# An antibody Fv against the toxin RelE

A tryptophan sits on a β-strand of the bacterial addiction module toxin RelE, with tyrosines and arginines for neighbours. Around it lies the site for this antibody Fv.

The target sequence is: MRVIALSTLKACWENNQALMDAREPALAWYRHVQKANWSTPADVKRDFRNASILRDGRVVFNIAGNKYRLVVWINYAYRVVYIRFIGTHAQYDAIDAQTI

The starting Fv is: VH: QVQLQETGGGLVQPGGSMKISCVTSGFTFSDYYMSWVRQSPGKGLEWVAEISNKAYGGTTYYAPSVKGRFTVSRDDSQNMVYLQMNNLRAEDTGIYYCAQSRGPFEGMNYWGQGTTVTVSS VL: DIVLTQTPLTLPVSPGQRATISCRASQSSLGPIMIIINWYQQKPGQPPKLLVHANKFLHSGVPARFSGSGSGTDFTLTIHPVEPEDFATYYCQQHFKNRRTFGGGTKLEIK

A model of the two together, with the target as the first chain:
């Protein structure tokens, strides 16, 4: 999958040292997704069983166990993943994953 | 070669109704989001409405300035997108473009030439 | 809603020089959001054309003299060197809460 963008992911810990433990798990997710070839939500669930499949191409991943949430939008037809949000569980509770 | 062509513009009285159309070719229409964007003469661009692709159920979205007055729709069998405009106001005057994108965060890749809607007494 | 403010409104430059166009996004009170900017060029009597998508990626067929950059709320489109065919109006655009908004435009003019 083409992932847009790594700089969005890095901003999570580069702007807040308290979130540095997100770095390695988030980069592992990024490297996996770059090599993945997802054509359906079922493919995503096969790779990430704890992922939440929402409507209209939205997916929520757990990063570093249950500590962080990563929200994406996936265009399966064009094999592209847009990173919409990454943050702590508390930060995630303040957003709407379906519309962000 | 991707082609989009808007039709149905013209002069309409305030409070009136008009339906404009966009016929498309050169791409798999059902895979694409379709948008309407308007522009007043000598002014900037204003996004008006969008309709999602077949995979996402043809969900519609509207700018606050037109919500409740305008309806976007599509006919995937004819490769067409429509904009029904009701209770038209002078501020709705402009060139109306249809445009296609791959999704909500994607750029609008191809645009039509536009059709002019004039709301004047 | 996210408001996009473009500066300057009019940018006089000579061919061969650098042009820099700014797009600033308003902050959301609902928490951190990832703003994705698309850039368009429009010449008189023509529809807009996509130049840059997702902040920095050139659209197919766009010359390398165009570049997009920025993150957070501050974004730029740079043209270097400016060519005679680049005199046009430039718009930034974002998507948030299922709605698109455009900046007010920047007219690039010959000095």

All structures and binding changes here come from computation, not laboratory measurement. Numbering runs sequentially along each chain. Binder residues carry VH or VL, and unprefixed residues belong to RelE. Each candidate is compared with the parent, the best design up to that point.

## The heavy-chain loops around W73

We begin with VH Y56E, VH R102N and VH F105G. In CDR-H2, VH Y56 lies against D56 and G57 and hydrogen-bonds to the I74 backbone. In CDR-H3, VH R102 contacts N75 and Y78, while VH F105 nestles among R58, W73, Y82 and R84.

For predicted binding, the combination is severely detrimental. The candidate cannot be placed reliably on RelE. Losing two aromatic rings and putting a carboxylate near D56 are plausible causes, though their effects cannot be separated.

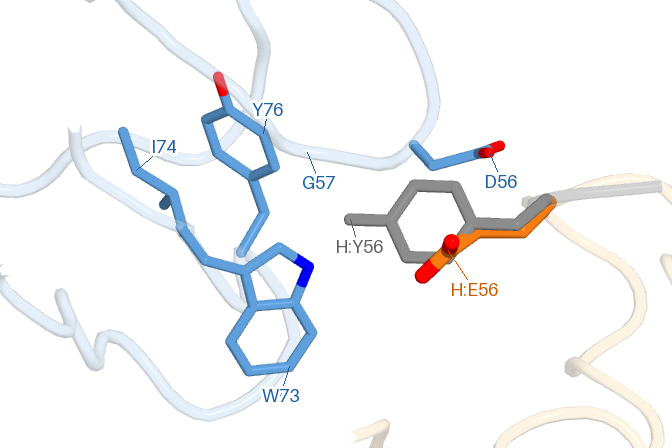
VH Y56E near D56, G57 and I74, with the variant laid onto the parent's pose, the old side chain gray, the new one orange and target residues blue. The close-ups each come from a single predicted structure, whose polar contacts are dashed; the description keeps to bonds found in a majority of the models.

## The light chain along the sheet

The next candidate pairs VL P32I in CDR-L1 with VL F57Q in CDR-L2. The proline only grazes F85 and I100, and the phenylalanine R2 and I4.

Predicted affinity is level with the parent's, so the parent stays. VL I32 makes a backbone hydrogen bond with I86, and VL Q57 hydrogen-bonds to R2. New bonds at an edge may simply replace bonds to water.

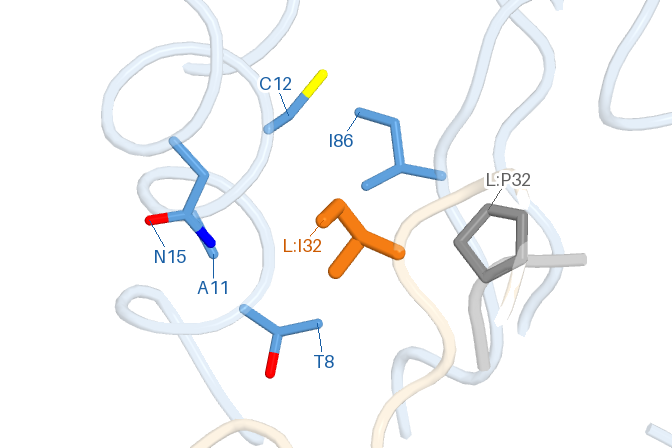
VL P32I near T8, C12 and I86, with the parent laid onto the new pose.

VL M34V changes a CDR-L1 methionine that rests against T8 and R84 and hydrogen-bonds to R84 through its backbone.

This variant is predicted to bind more avidly, and it becomes the parent. Valine keeps the same contacts, while VL I33 loses touch with I100, so the contacts do not explain the gain. Perhaps a short, branched side chain costs less to immobilize than methionine.

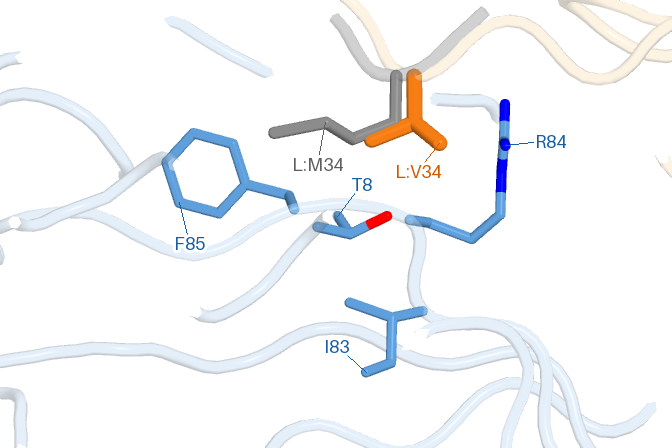
VL M34V beside T8, I83 and R84.

## CDR-H3 at N75 and Y78, and the light-chain flank

VH R102L comes with VL F96H. The arginine leans on Y78, its backbone hydrogen-bonded to N75, and the CDR-L3 phenylalanine covers I100.

If these go ahead, the parent is expected to remain the better binder, so neither is kept. VH L102 preserves arginine's contacts, but VL H96 only brushes T99 and I100. Weaker hydrophobic contact there is a reasonable suspect.

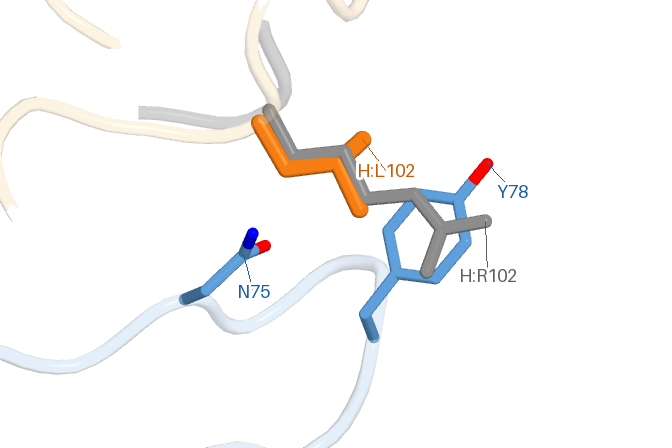
VH R102L beside N75 and Y78.

VH Y32D and VH G103K replace a CDR-H1 tyrosine that hydrogen-bonds to Y78 and a CDR-H3 glycine that just reaches W73.

The pair is strongly detrimental to modelled binding, and no dependable pose emerges. Lysine may not fit so close to W73, and aspartate may be too short to reach Y78. Either could be responsible.

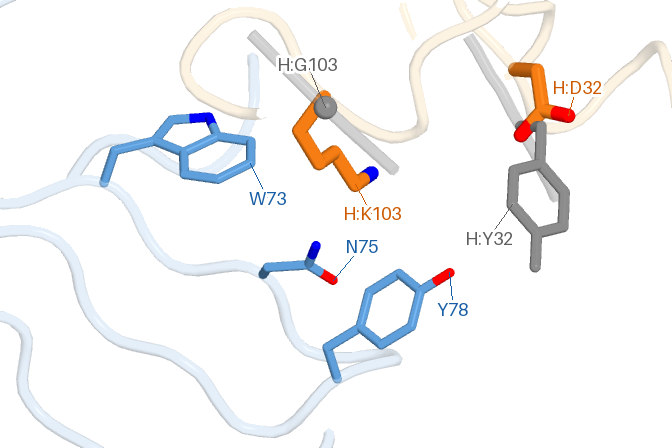
VH G103K and VH Y32D with W73, N75 and Y78.

Next, VH R102G accompanies VL G31F. The arginine contacts N75 and Y78, whereas the CDR-L1 glycine has no steady partner.

The prediction is an affinity gain, and both substitutions enter the parent. VH G102 keeps the backbone bond to N75, and VH E106 now hydrogen-bonds to N75 and lies against Y78. VL F31 reaches A94, although light-chain contacts with T8 and I4 are lost. Removing the arginine may make room for the glutamate, but this candidate cannot apportion the credit.

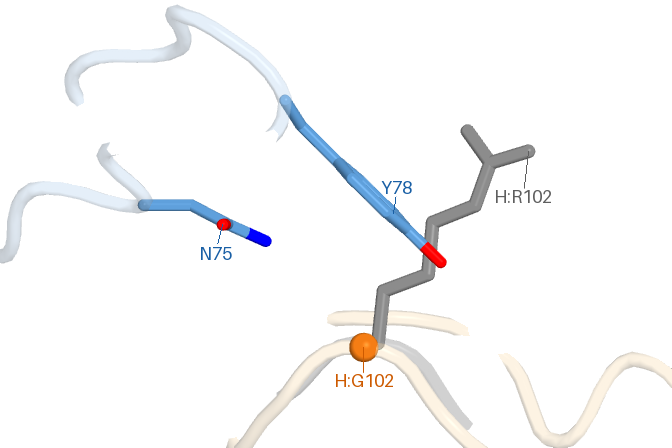
VH R102G beside N75 and Y78.

## The aromatic patch, I100 and R2

VH F105Y, VL I33T and VL F57L arrive together. VH F105 sits against W73, Y82 and R84, VL I33 has no stable contact, and VL F57 now rests on R2 and I4.

This candidate is predicted to bind less avidly than the parent and is dropped. VH Y105 adds hydrogen bonds to R58, R84 and the I100 backbone, VL T33 stays unengaged, and VL L57 retains only R2. The lost I4 contact might contribute, and the added bonds do not rescue the combination.

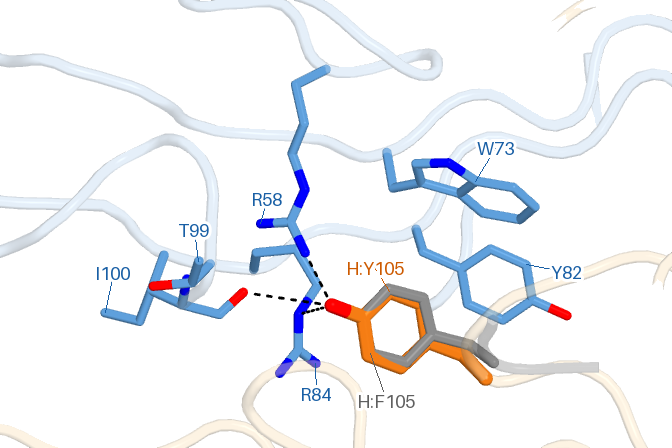
VH F105Y among R58, W73, Y82, R84 and I100.

VL F57L returns with VL F96M, replacing the rings that meet R2 and I4 on one side and I100 on the other.

The parent is predicted to remain the stronger binder and is retained. VL L57 again misses I4, VL M96 still touches I100, and VH N109 loses a hydrogen bond to Y78. The shared leucine is a suspect, though methionine may also cover I100 less well than a ring.

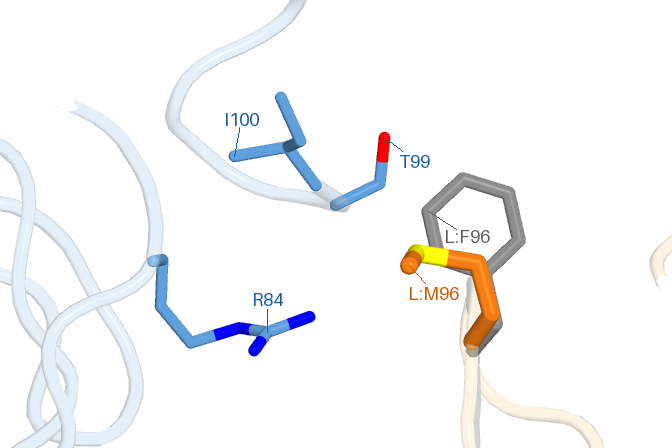
VL F96M near R84, T99 and I100.

Then come VH S52A, VL F57D and VL K97N. The CDR-H2 serine has no steady contact, VL F57 lies on R2 and I4, and the CDR-L3 lysine skims T99.

For predicted binding, the set is beneficial, and all three are carried forward. VL D57 forms a salt bridge with R2, and VL N97 makes a backbone hydrogen bond with T99. VH A52 stays out of contact, but VH Y56 gains W73 and the Y76 backbone, and VH T59 hydrogen-bonds to D56. Charge pairing at R2 is an attractive explanation, though no substitution is isolated.

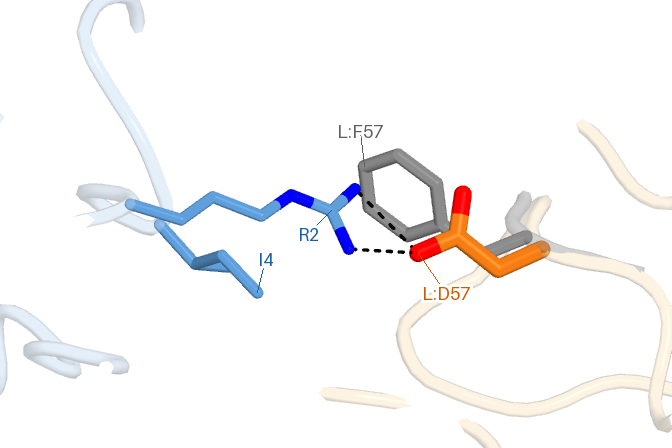
VL F57D beside R2 and I4.

## CDR-L1 and the borders of CDR-H3

VL F31G restores the original glycine, removing a ring that now lies against I95 and I100.

Predicted affinity is about equal, and the parent keeps its phenylalanine. Glycine makes no lasting contact, so the ring appears dispensable here. That points to VH R102G as the likelier source of their joint gain, although the parent has since changed.

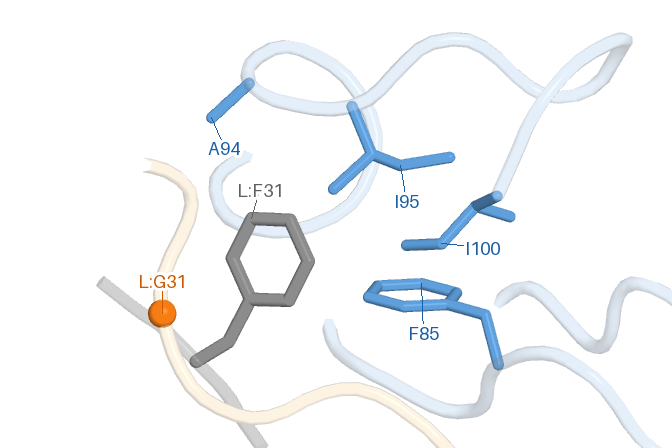
VL F31G near F85, A94, I95 and I100.

VH G102V is paired with VL I36W. The glycine's backbone bonds to N75, and the CDR-L1 isoleucine touches Y82.

The variant is expected to bind far less avidly and is set aside. VL W36 contacts I4 and Y82 and hydrogen-bonds to the I83 backbone. VH V102 keeps the N75 bond and meets Y78, while VH E106 loses both residues. Valine may displace the glutamate, and tryptophan's bulk could also strain the fit.

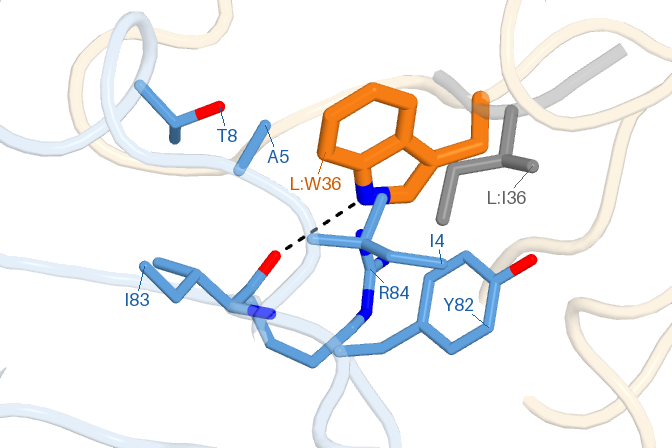
VL I36W among I4, T8, Y82, I83 and R84.

VH G102Q and VL F96L alter the same glycine at N75 and the ring over I100.

With these in place, the parent is expected to be much the better binder, so it stays. VL L96 still meets I100, and VH Q102 contacts N75 and Y78. VH E106 again loses those partners, and VH Y56 loses its Y76 bond. The recurrence suggests that a side chain at VH 102 competes with the glutamate, though the leucine may share the cost.

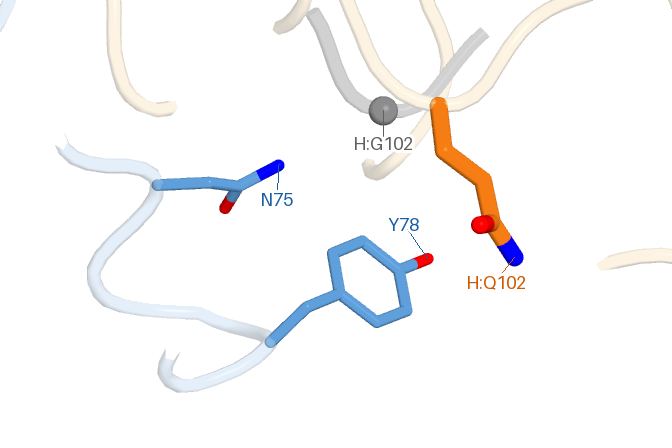
VH G102Q beside N75 and Y78.

VH N109S shortens a CDR-H3 asparagine that now makes only glancing contact with Y78.

The substitution is neutral for modelled binding and is not adopted. Serine has no steady partner, suggesting that this marginal contact contributes little.

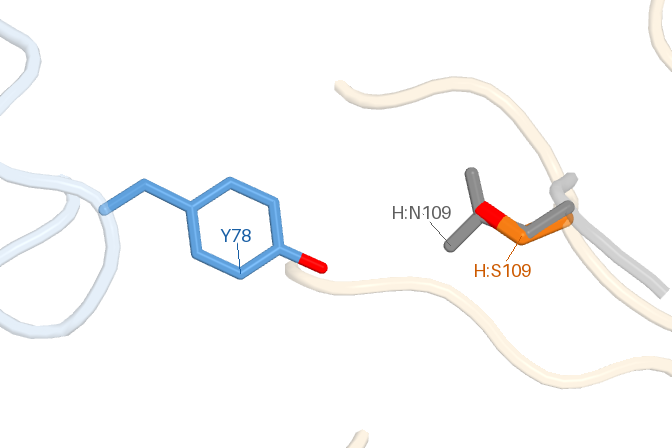
VH N109S near Y78.

## The D56 loop and the face of the sheet

VH Y56H, VL V34I and VL D57P span the interface. The tyrosine contacts D56, G57 and W73 and hydrogen-bonds to the I74 and Y76 backbones. The valine holds R84, and the aspartate pairs with R2.

A large affinity loss is predicted, and the parent stands. VH H56 retains only D56, and VL P57 loses R2. VL I34 keeps R84 and adds T8 and I83. The lost tyrosine bonds and salt bridge probably outweigh that extra packing.

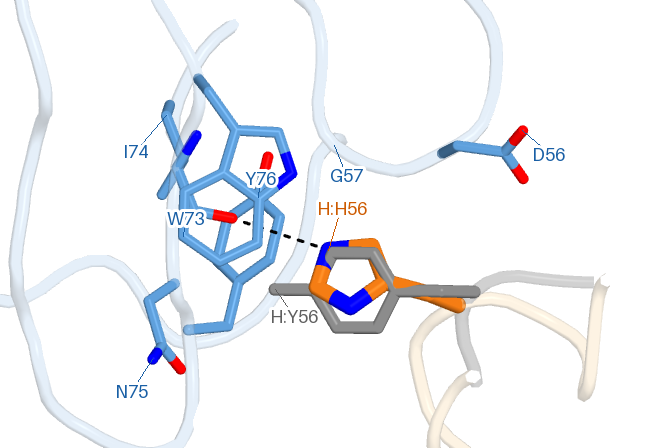
VH Y56H near D56, G57, W73, I74 and Y76.

VH F105Y, now on its own, adds a hydroxyl to the ring seated against W73, Y82 and R84.

This variant is predicted to bind about as well as the parent, which is kept. The packing persists, and hydrogen bonds again form with R58, R84 and the I100 backbone, perhaps only repaying the cost of shedding water. The earlier loss with this substitution therefore more likely came from its light-chain companions.

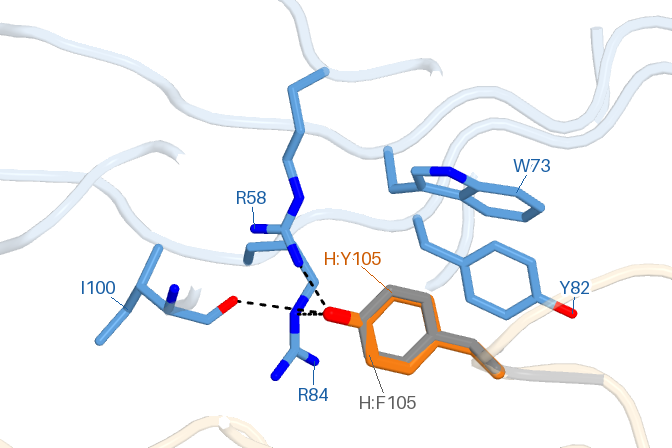
VH F105Y with R58, W73, Y82, R84 and I100.

## What RelE wants from a binder

The best design carries VH S52A and VH R102G, with VL G31F, VL M34V, VL F57D and VL K97N. Its modelled interface is confident, and its predicted binding is far better than at the start.

Its sequence is: VH: QVQLQETGGGLVQPGGSMKISCVTSGFTFSDYYMSWVRQSPGKGLEWVAEIANKAYGGTTYYAPSVKGRFTVSRDDSQNMVYLQMNNLRAEDTGIYYCAQSGGPFEGMNYWGQGTTVTVSS VL: DIVLTQTPLTLPVSPGQRATISCRASQSSLFPIVIIINWYQQKPGQPPKLLVHANKDLHSGVPARFSGSGSGTDFTLTIHPVEPEDFATYYCQQHFNNRRTFGGGTKLEIK

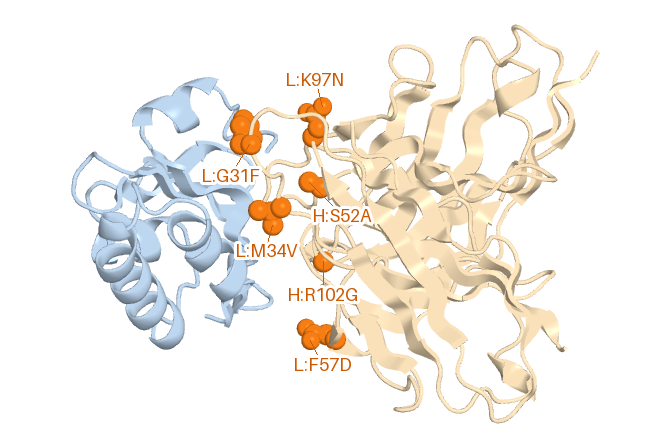
The final complex, with RelE pale blue, the Fv pale orange and side chains that differ from the start as orange spheres.

The predictions favor an aromatic ring at VH 105 against W73, Y82 and R84, with phenylalanine and tyrosine about equal. They favor tyrosine at VH 56, reaching the backbone beside W73, and glycine at VH 102, which appears to leave VH E106 room at N75 and Y78. On the light chain, they favor valine at VL 34 beside R84, aspartate at VL 57 opposite R2, and phenylalanine at VL 96 over I100. Of these preferences, only the valine and the equivalence at VH 105 rest on single substitutions. VL 31 and VH 109 look tolerant.

The combinations that fare poorly suggest avoiding added bulk at VH 102, VH 103 and VL 36, and keeping the rings at VH 32, VH 56, VH 105 and VL 96. Extra hydrogen bonds or packing alone do not guarantee better predicted binding to this site.